The starting design was a nanobody (VHH) modelled against the sulfurtransferase complex subunit TusB from a Candidatus Bathyarchaeota archaeon.

Target sequence: MLIILSKSPFVGDYASIFDMALRAVQKGEKVGVLHIHDSCTALTSDEYSKKLVDAGLNVYALKADCEARGLLKKIKKEVKIVDYQDWVKLVMDEYDRIVSWT

Starting nanobody: QVQLQESGGGLVQAGGSLRLSCAASGRVASIFIMGWYRQAPGKERELVATITDDGNTYYADSVRGRFTIARDNAKNTVYLQMNSLNPEDTAVYYCNAYLNPSPTSIYDRYWGQGTQVTVSS

Structure prediction before any mutation:
Amino acid sequence: MLIILSKSPFVGDYASIFDMALRAVQKGEKVGVLHIHDSCTALTSDEYSKKLVDAGLNVYALKADCEARGLLKKIKKEVKIVDYQDWVKLVMDEYDRIVSWT
Amino acid sequence: QVQLQESGGGLVQAGGSLRLSCAASGRVASIFIMGWYRQAPGKERELVATITDDGNTYYADSVRGRFTIARDNAKNTVYLQMNSLNPEDTAVYYCNAYLNPSPTSIYDRYWGQGTQVTVSS
């Protein structure tokens, strides 16, 4: 399951998305969270990024959106920065379903 | 019941062109991404081209500059224009989409049955 998160998790219903991700991980499903647009700003928080990684989630950020916001140097090393070609491979080859949270 | 229906495959001489079509029918609320895979005998399935709902495209290096993907959102249809075909393009071409039958946040993957493309020398 790949969750595509557009809005900041500090503004929206992040708790329900996180609970869904945890349940999928407990069932043995590969789970990732791809941050696009304004959600990328949450990845400058060590607390937020660590919570996702410690839960066993793959954490991604779209390179273009991070660059547009000046975030690349501030994002934690455990976050996988992906370009558009990597994004296509995530969506098409690495995960079996998409959850779009906008 | 969602179905992906492919058409436009066939036999063509090297240097020729074909246009593949794939229509999504049944209960379709929205389509996140559509695309084409191909599989030649004895080879793994290869991602060929994709197009998102906002028009962003991807092409495999082996087809870049020769193939063009386009999408008609009103008809839930994707097209693959294949130009300058060579025998290495011979494969079964599969339509693929991430779509939802109802307006939810969850998109599941659907596959077409495949259409044969054969390029003769």
């Amino acid at each position: 399951m790949l969750i595509i998160l557009s809005k900041s998790p500090f503004v929206g219903d992040y708790a329900s998305i996180f609970d869904m991700a945890l349940r999928a991980v407990q069932k043995g499903e590969k789970v990732g969270v791809l941050h696009i647009h304004d959600s990328c700003t949450a990845l400058t928080s060590d607390e937020y990024s660590k919570k996702l990684v410690d839960a066993g989630l793959n954490v991604y950020a779209l390179k273009a959106d991070c660059e547009a916001r000046g975030l690349l140097k501030k994002i934690k090393k455990e976050v996988k920065i992906v370009d558009y070609q990597d994004w296509v491979k995530l969506v098409m080859d690495e995960y079996d379903r998409i959850v779009s949270w906008t | 019941q969602v179905q992906l229906q492919e058409s436009g495959g066939g036999l063509v001489q090297a240097g020729g062109s074909l246009r593949l079509s794939c229509a999504a029918s049944g209960r379709v609320a929205s389509i996140f991404i559509m695309g084409w895979y191909r599989q030649a005998p004895g080879k793994e399935r290869e991602l060929v081209a994709t197009i998102t709902d906002d028009g962003n495209t991807y092409y495999a290096d082996s087809v870049r500059g020769r193939f063009t993907i386009a999408r008609d959102n009103a008809k839930n249809t994707v097209y693959l224009q294949m130009n300058s075909l060579n025998p290495e393009d011979t494969a079964v071409y599969y339509c693929n989409a991430y779509l939802n039958p109802s307006p939810t946040s969850i998109y599941d993957r659907y596959w077409g049955q495949g259409t044969q493309v054969t390029v003769s020398s």

Residues are numbered sequentially along each chain, not by an antibody scheme. The nanobody covered a target helix running from Y84 to D93, with binder I33, Y37, L47, T50, N96, Y98 and R109 gathered around target M92. Its CDR3 loop lay alongside a neighboring strand, where binder S105 and Y107 paired backbone to backbone with target S100 and I98.

All structures, gains, losses and neutral effects described here were computed, not measured. Each trial was built on and compared with the incumbent, the best design up to that point.

## Trial 1: R109K

Binder R109, in CDR3, hydrogen-bonded to the backbone of target V91 and M92 and lay against M92. With R109K, the modelled interface deteriorated sharply, and no reliable binding arrangement emerged. Lysine keeps the charge, but its single amine may have bridged the backbone carbonyls less well than arginine's broad guanidinium group in this setting.

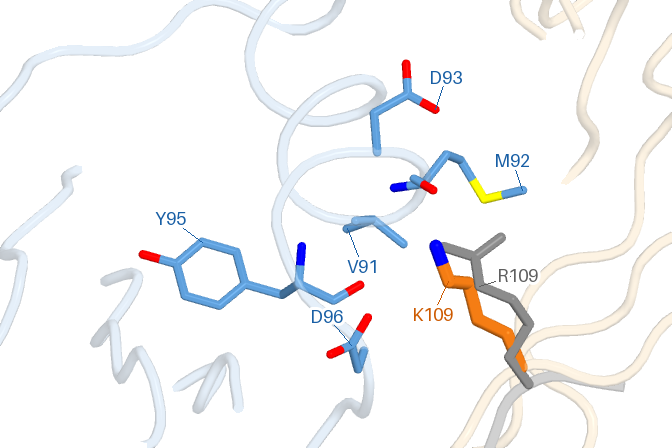
R109K overlaid on the earlier pose near target V91, M92 and Y95, with the old side chain gray, the new one orange and target residues blue. Each close-up shows one of several predicted models, with close polar atoms joined by dashes; only those that persist from model to model count as bonds in the text.

## Trial 2: Y107V

Y107V altered the CDR3 residue that paired with the backbone of target I98 and rested on S100. The modelled interface deteriorated greatly, leaving the nanobody's placement uncertain. Valine can make the same backbone bond, so the missing aromatic ring was the likelier cause.

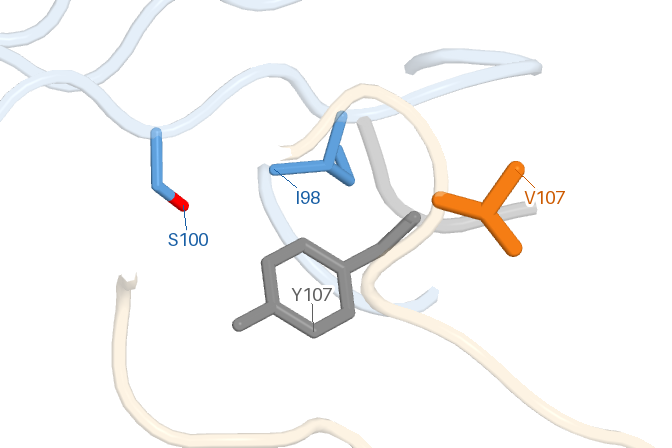
Y107V beside target I98 and S100.

## Trial 3: I106Q

Binder I106, also in CDR3, only grazed target I98 and V99. I106Q brought a large deterioration of the modelled interface. The glutamine settled against target V99, but binder Y98 lost its packing with target D96 and R97, and binder R109 its bond to target V91. A polar residue here may have unsettled the loop.

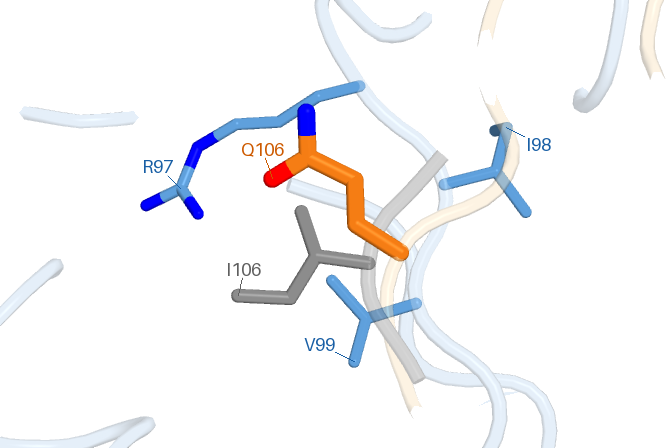
I106Q with target R97, I98 and V99.

## Trial 4: Y107H

Y107H put a smaller, more polar ring at the position contacting target I98 and S100. The modelled interface deteriorated severely, and the complex could not be placed with confidence. Aromatic character alone was apparently insufficient.

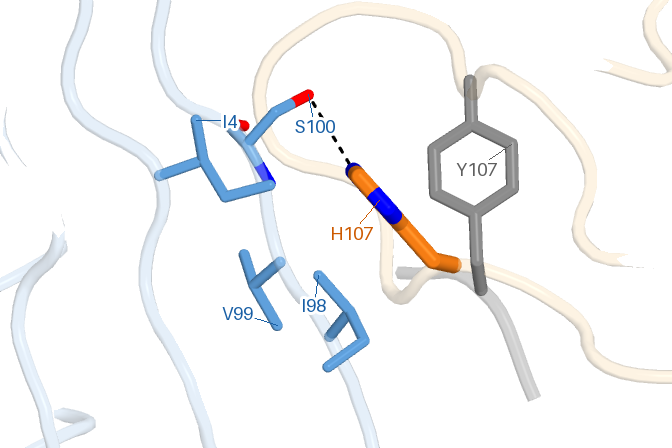
Y107H near target I4, I98, V99 and S100.

## Trial 5: Y58N

In CDR2, binder Y58 lay against Q85 and V88 of the target helix. Under Y58N the modelled interface deteriorated heavily, with no dependable docked structure. Asparagine was probably too short and polar to cover target V88.

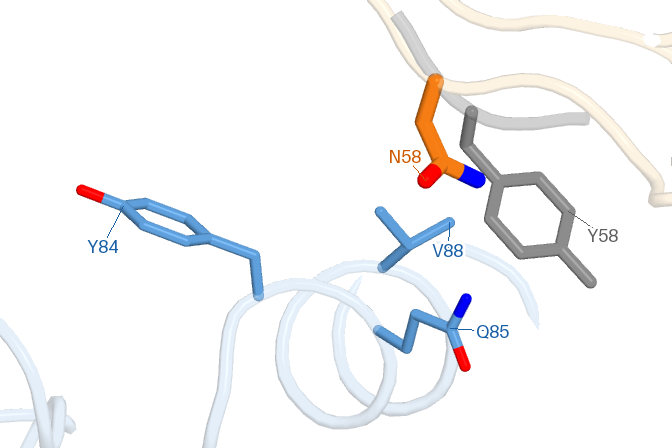
Y58N with target Y84, Q85 and V88.

## Trial 6: I33F

I33F enlarged a CDR1 residue that touched target W87 and M92. The modelled interface deteriorated. Phenylalanine kept both partners and reached target V91, and binder T50 and Y58 gained contacts, but binder T52 parted from target W87. The ring may have shifted its neighbors unfavorably despite the added contacts.

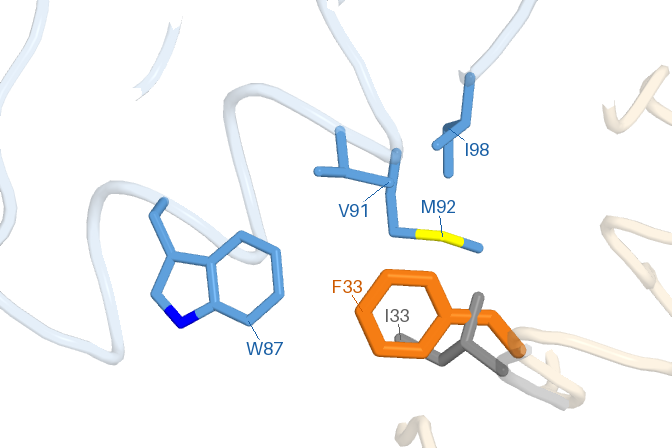
I33F among target W87, V91, M92 and I98.

## Trial 7: N56S

Binder N56, in CDR2, rested on target Y84 and hydrogen-bonded to it through its own backbone. After N56S, the modelled interface deteriorated. Serine still touched and bonded to Y84, while binder T52 lost target W87, which suggested a small displacement of CDR2.

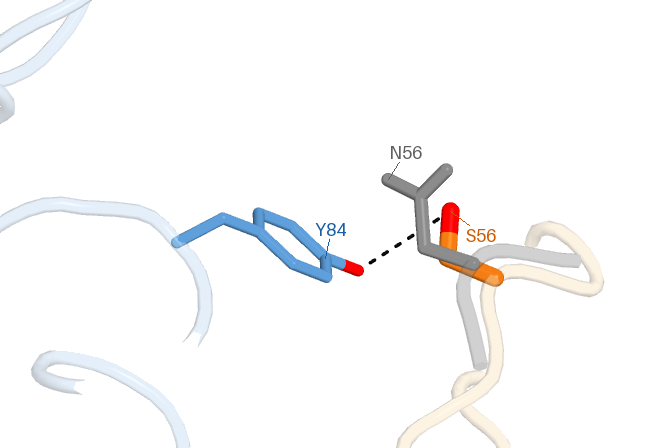
N56S next to target Y84.

## Trial 8: F32R+Y98V+D108F

Binder F32, in CDR1, contacted target I4, W87 and I98. In CDR3, Y98 bonded to the backbone of target V91 and Y95 and touched V91, M92 and D96 to I98, while binder D108 brushed target R97. Together, F32R+Y98V+D108F made the modelled interface deteriorate drastically, and no trustworthy arrangement remained. Placing charge in a nonpolar patch and removing the tyrosine were both plausible causes, but neither was isolated.

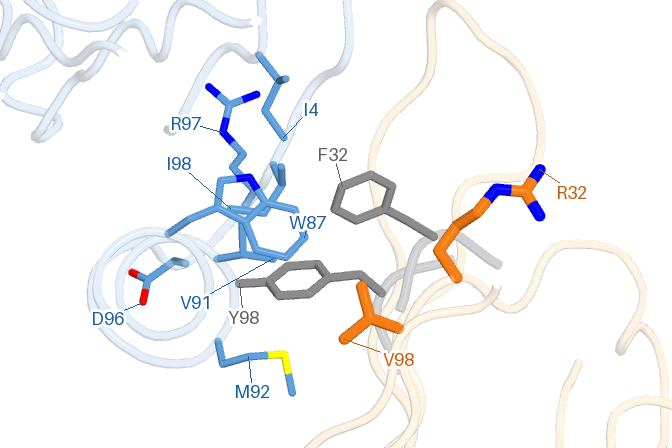
Y98V and F32R near target I4, W87, V91, M92 and I98.

## Trial 9: F32Y+Y98H+I106V

F32Y+Y98H+I106V made milder changes to the residue over target I4, W87 and I98, the tyrosine bonded to target V91 and Y95, and the isoleucine near target V99. The modelled interface deteriorated steeply, without a well-defined binding mode. Histidine may have fallen short of the backbone that tyrosine reached, though the other changes could have contributed.

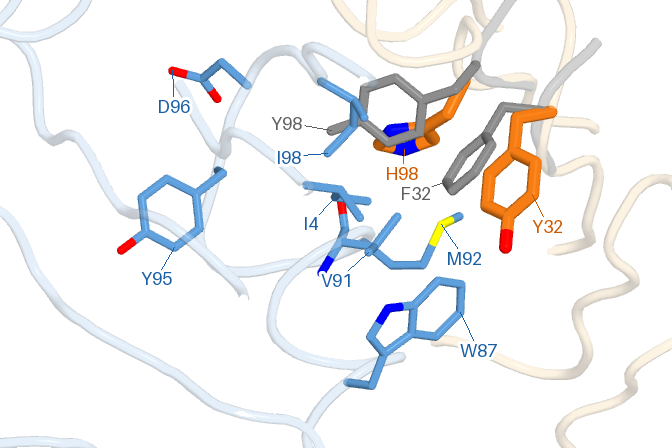
Y98H and F32Y overlaid on the earlier pose near target I4, W87, V91, Y95 and I98.

## Trial 10: F32L+N56T+Y58D

Binder F32 contacted target I4, W87 and I98, N56 met target Y84, and Y58 covered target Q85 and V88. F32L+N56T+Y58D caused the modelled interface to deteriorate substantially. Leucine only skimmed target W87, threonine found no stable partner and aspartate hardly reached target K89. Neighboring contacts rearranged, and binder Y37 lost its bond to target D93. Removing both rings probably left too little nonpolar cover.

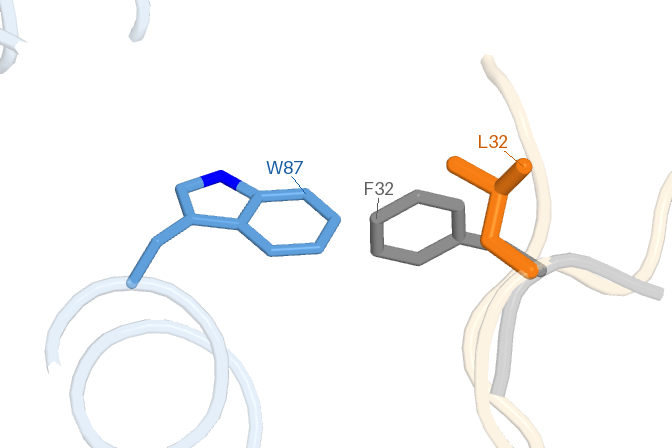
F32L by target W87, with the old binder overlaid on the new pose.

## Trial 11: T52E

Binder T52, in CDR2, leaned on target W87. With T52E the modelled interface improved, and this variant became the incumbent. Glutamate retained W87 and also touched and hydrogen-bonded to target Y84, presumably because its longer side chain could bring an acceptor to the tyrosine hydroxyl. Elsewhere, binder T50 gained target V88, Y58 gained target K89, and D108 formed a salt bridge with target R97.

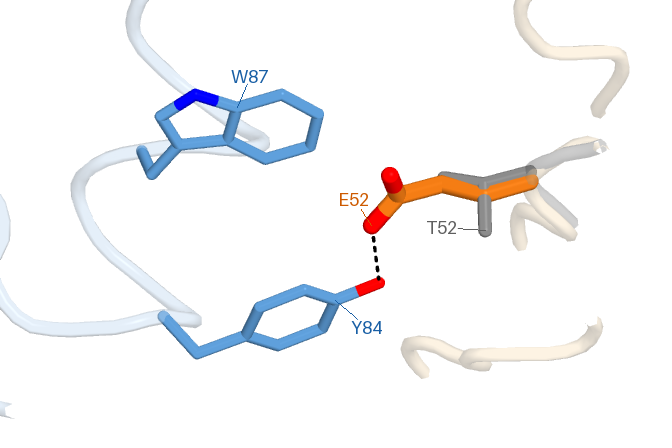
T52E with target Y84 and W87.

## Trial 12: N56R

In the new incumbent, binder N56 simply lay against target Y84. N56R left the modelled interface essentially unchanged and was not retained. Arginine made the same contact, so its charge and length seemed to add little.

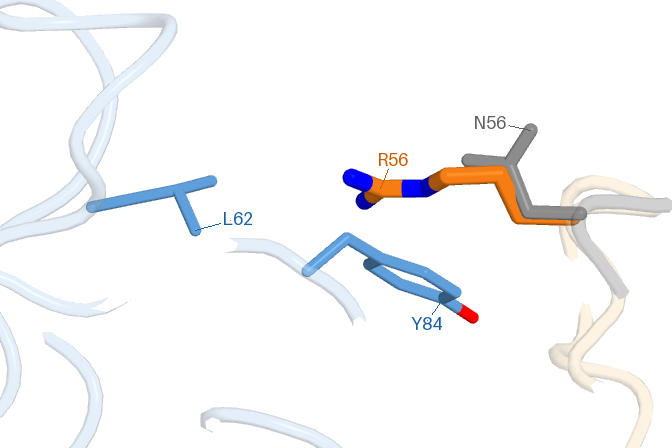
N56R near target L62 and Y84.

## Trial 13: R109K

Binder R109 now bonded to the backbone of target V91, M92 and Y95, touched M92, and paired its own backbone with target D96. R109K, repeated in this background, made the modelled interface deteriorate sharply, with no reliable placement. T52E evidently did not make lysine an adequate substitute.

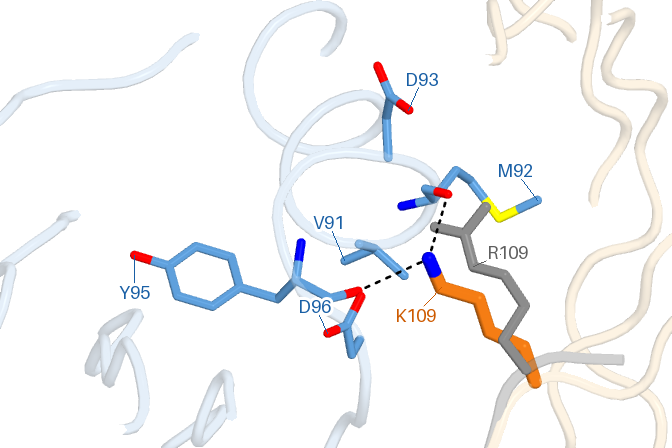
R109K by target V91, M92, Y95 and D96.

## Trial 14: Y58W+S105N+R109K

Binder Y58 covered target Q85, V88 and K89, S105 paired with the backbone of target S100, and R109 held the backbone at the end of the target helix. The modelled interface improved with Y58W+S105N+R109K, and all three changes were carried forward.

Tryptophan kept the tyrosine's contacts and added a hydrogen bond to target Q85. Asparagine added one to the target S100 backbone. Lysine retained the bonds to target M92, Y95 and D96 but not V91, and binder N96 lost contact with target M92. Since R109K alone had been damaging, its companions probably compensated for or accommodated it, although their separate contributions were unknown.

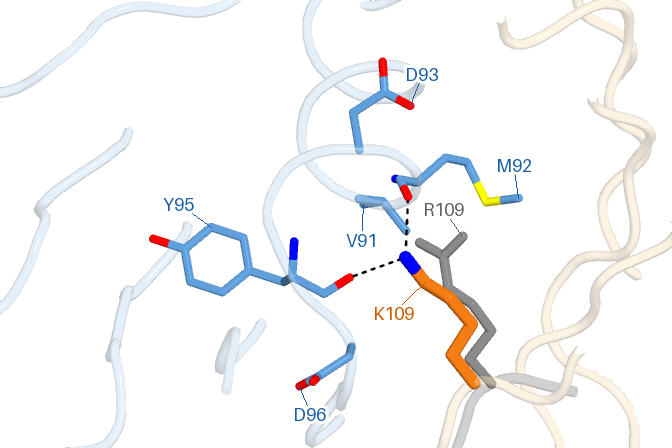
R109K near target V91, M92, D93, Y95 and D96.

## Trial 15: W58S

W58S removed the binder ring that bonded to target Q85 and covered Q85, V88 and K89. The modelled interface deteriorated. Serine scarcely met V88, and binder Y98 lost a bond to the target D96 backbone. As with Y58N, the helix appeared to need a broad side chain here.

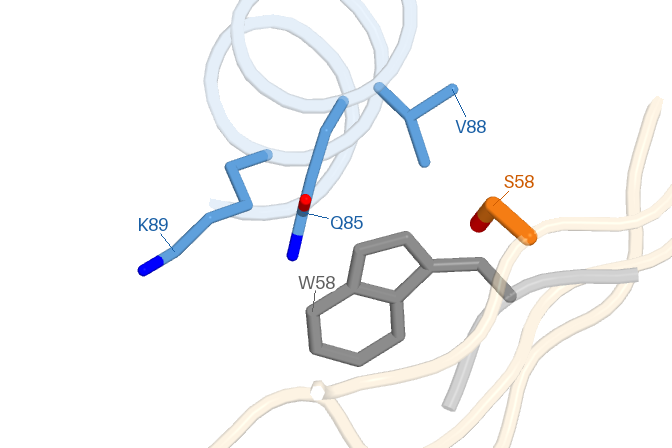
W58S with target Q85, V88 and K89.

## Trial 16: Y107W

Binder Y107 paired with and rested against target I98. The modelled interface held steady under Y107W, so the incumbent stayed. Tryptophan preserved both interactions and touched target S100, while binder I106 gained target V99. Either large ring seemed to serve.

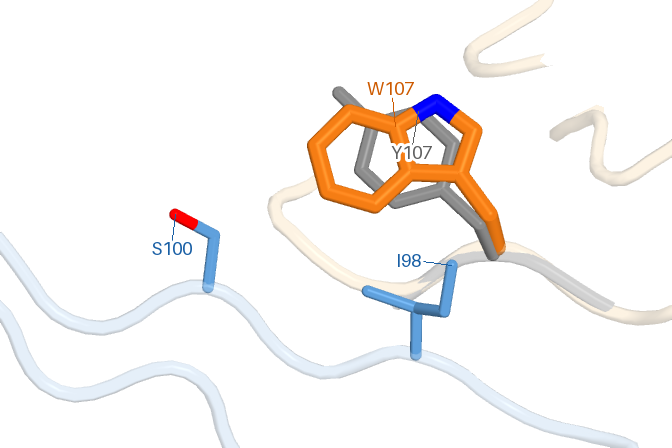
Y107W beside target I98 and S100.

## Trial 17: T50I+Y98R+I106L

Binder T50, in CDR2, touched target V88 and M92, and I106 touched target R97. Binder Y98 bonded to the backbone of target V91, Y95 and D96 and lay against V91, M92 and D96 to I98. T50I+Y98R+I106L produced a large deterioration in the modelled interface. Isoleucine kept the threonine's partners and leucine moved to target V99, but arginine retained only target V91. The salt bridge to target R97 and other nearby contacts also vanished. Y98R was the likeliest cause, though it was not tested alone.

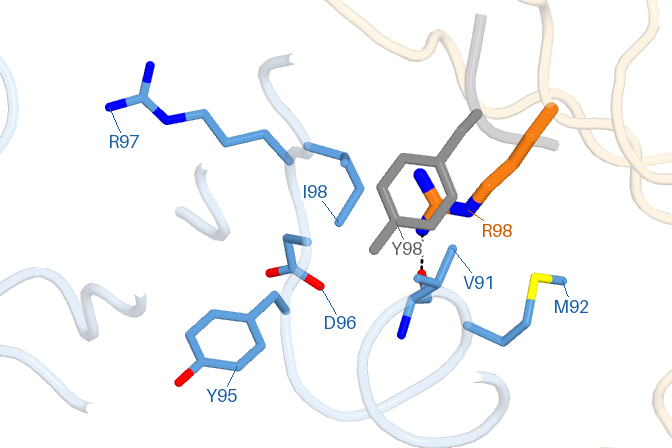
Y98R among target V91, M92 and Y95 to I98.

## Trial 18: T50M

T50M lengthened the binder side chain facing target V88 and M92. The modelled interface improved, making this variant the incumbent. Methionine touched the same residues, and its flexible, nonpolar chain may have filled the space better. Binder I33 gained target V91, and E52 exchanged packing against target W87 for a hydrogen bond to it. Meanwhile, binder W58 lost target K89 and Y98 lost target M92.

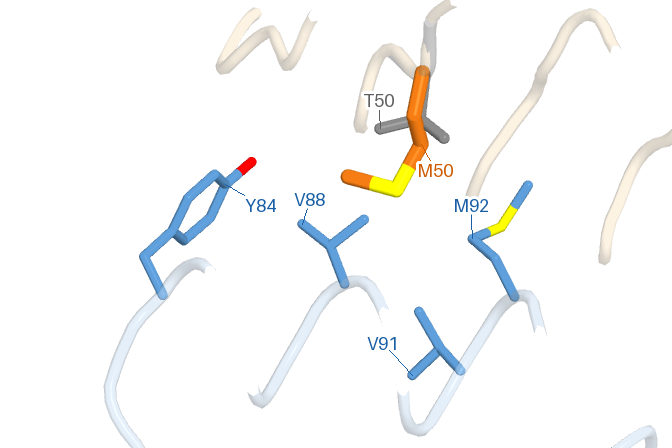
T50M with target Y84, V88, V91 and M92.

## Trial 19: Y107V

Binder Y107 now engaged target I98 through its backbone alone. When Y107V was retried, the modelled interface deteriorated, though less than in trial 2. Valine kept the bond and touched I98, and binder I106 gained target V99. The contacts did not explain the decline, but the ring may have supported the loop's shape.

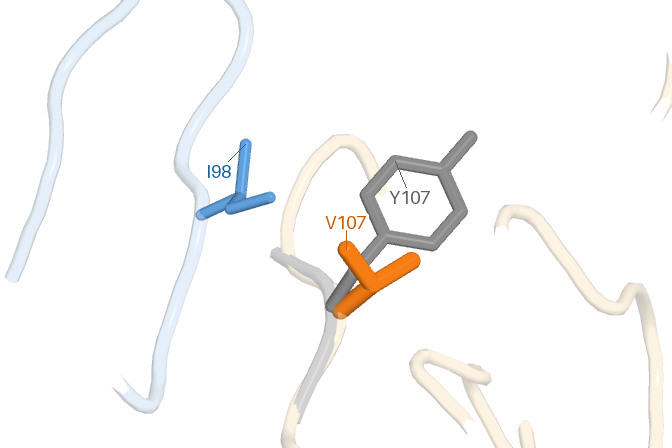
Y107V beside target I98.

## The resulting design

The best design, from trial 18, carried T50M+T52E+Y58W+S105N+R109K. Its modelled interface was confidently predicted and greatly improved over the start.

Final nanobody: QVQLQESGGGLVQAGGSLRLSCAASGRVASIFIMGWYRQAPGKERELVAMIEDDGNTWYADSVRGRFTIARDNAKNTVYLQMNSLNPEDTAVYYCNAYLNPSPTNIYDKYWGQGTQVTVSS

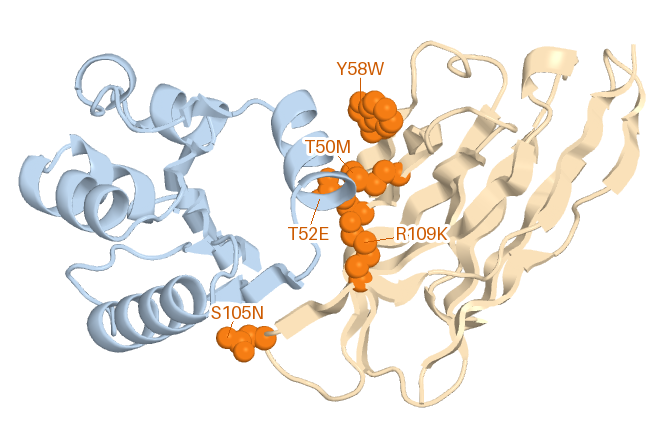
The final complex, with the target pale blue, the binder pale orange and side chains that differ from the start as orange spheres.

## What the predictions favored

On the target helix, the predictions favored nonpolar cover of V88, V91 and M92 by binder I33, Y37, L47 and M50, with a large aromatic residue at binder position 58. Polar groups fitted around this patch, with binder E52 accepting hydrogen bonds from target Y84 and W87, and binder Y37 bonding to target D93.

At the helix end, binder Y98 and a basic residue at position 109 bonded to the target backbone. Arginine was the safer choice there, as lysine was tolerated only alongside W58 and N105. Along the strand, the predictions favored backbone pairing with target I98 and S100 and tyrosine or tryptophan at binder position 107. The best design also kept binder F32 over target I4, W87 and I98, and a salt bridge from binder D108 to target R97.

The predictions disfavored small polar residues at binder position 58, valine or histidine at 107, glutamine at 106, phenylalanine at 33 and serine at 56. Every variant replacing binder F32 or Y98 also fared much worse, although those changes were only tested in combinations.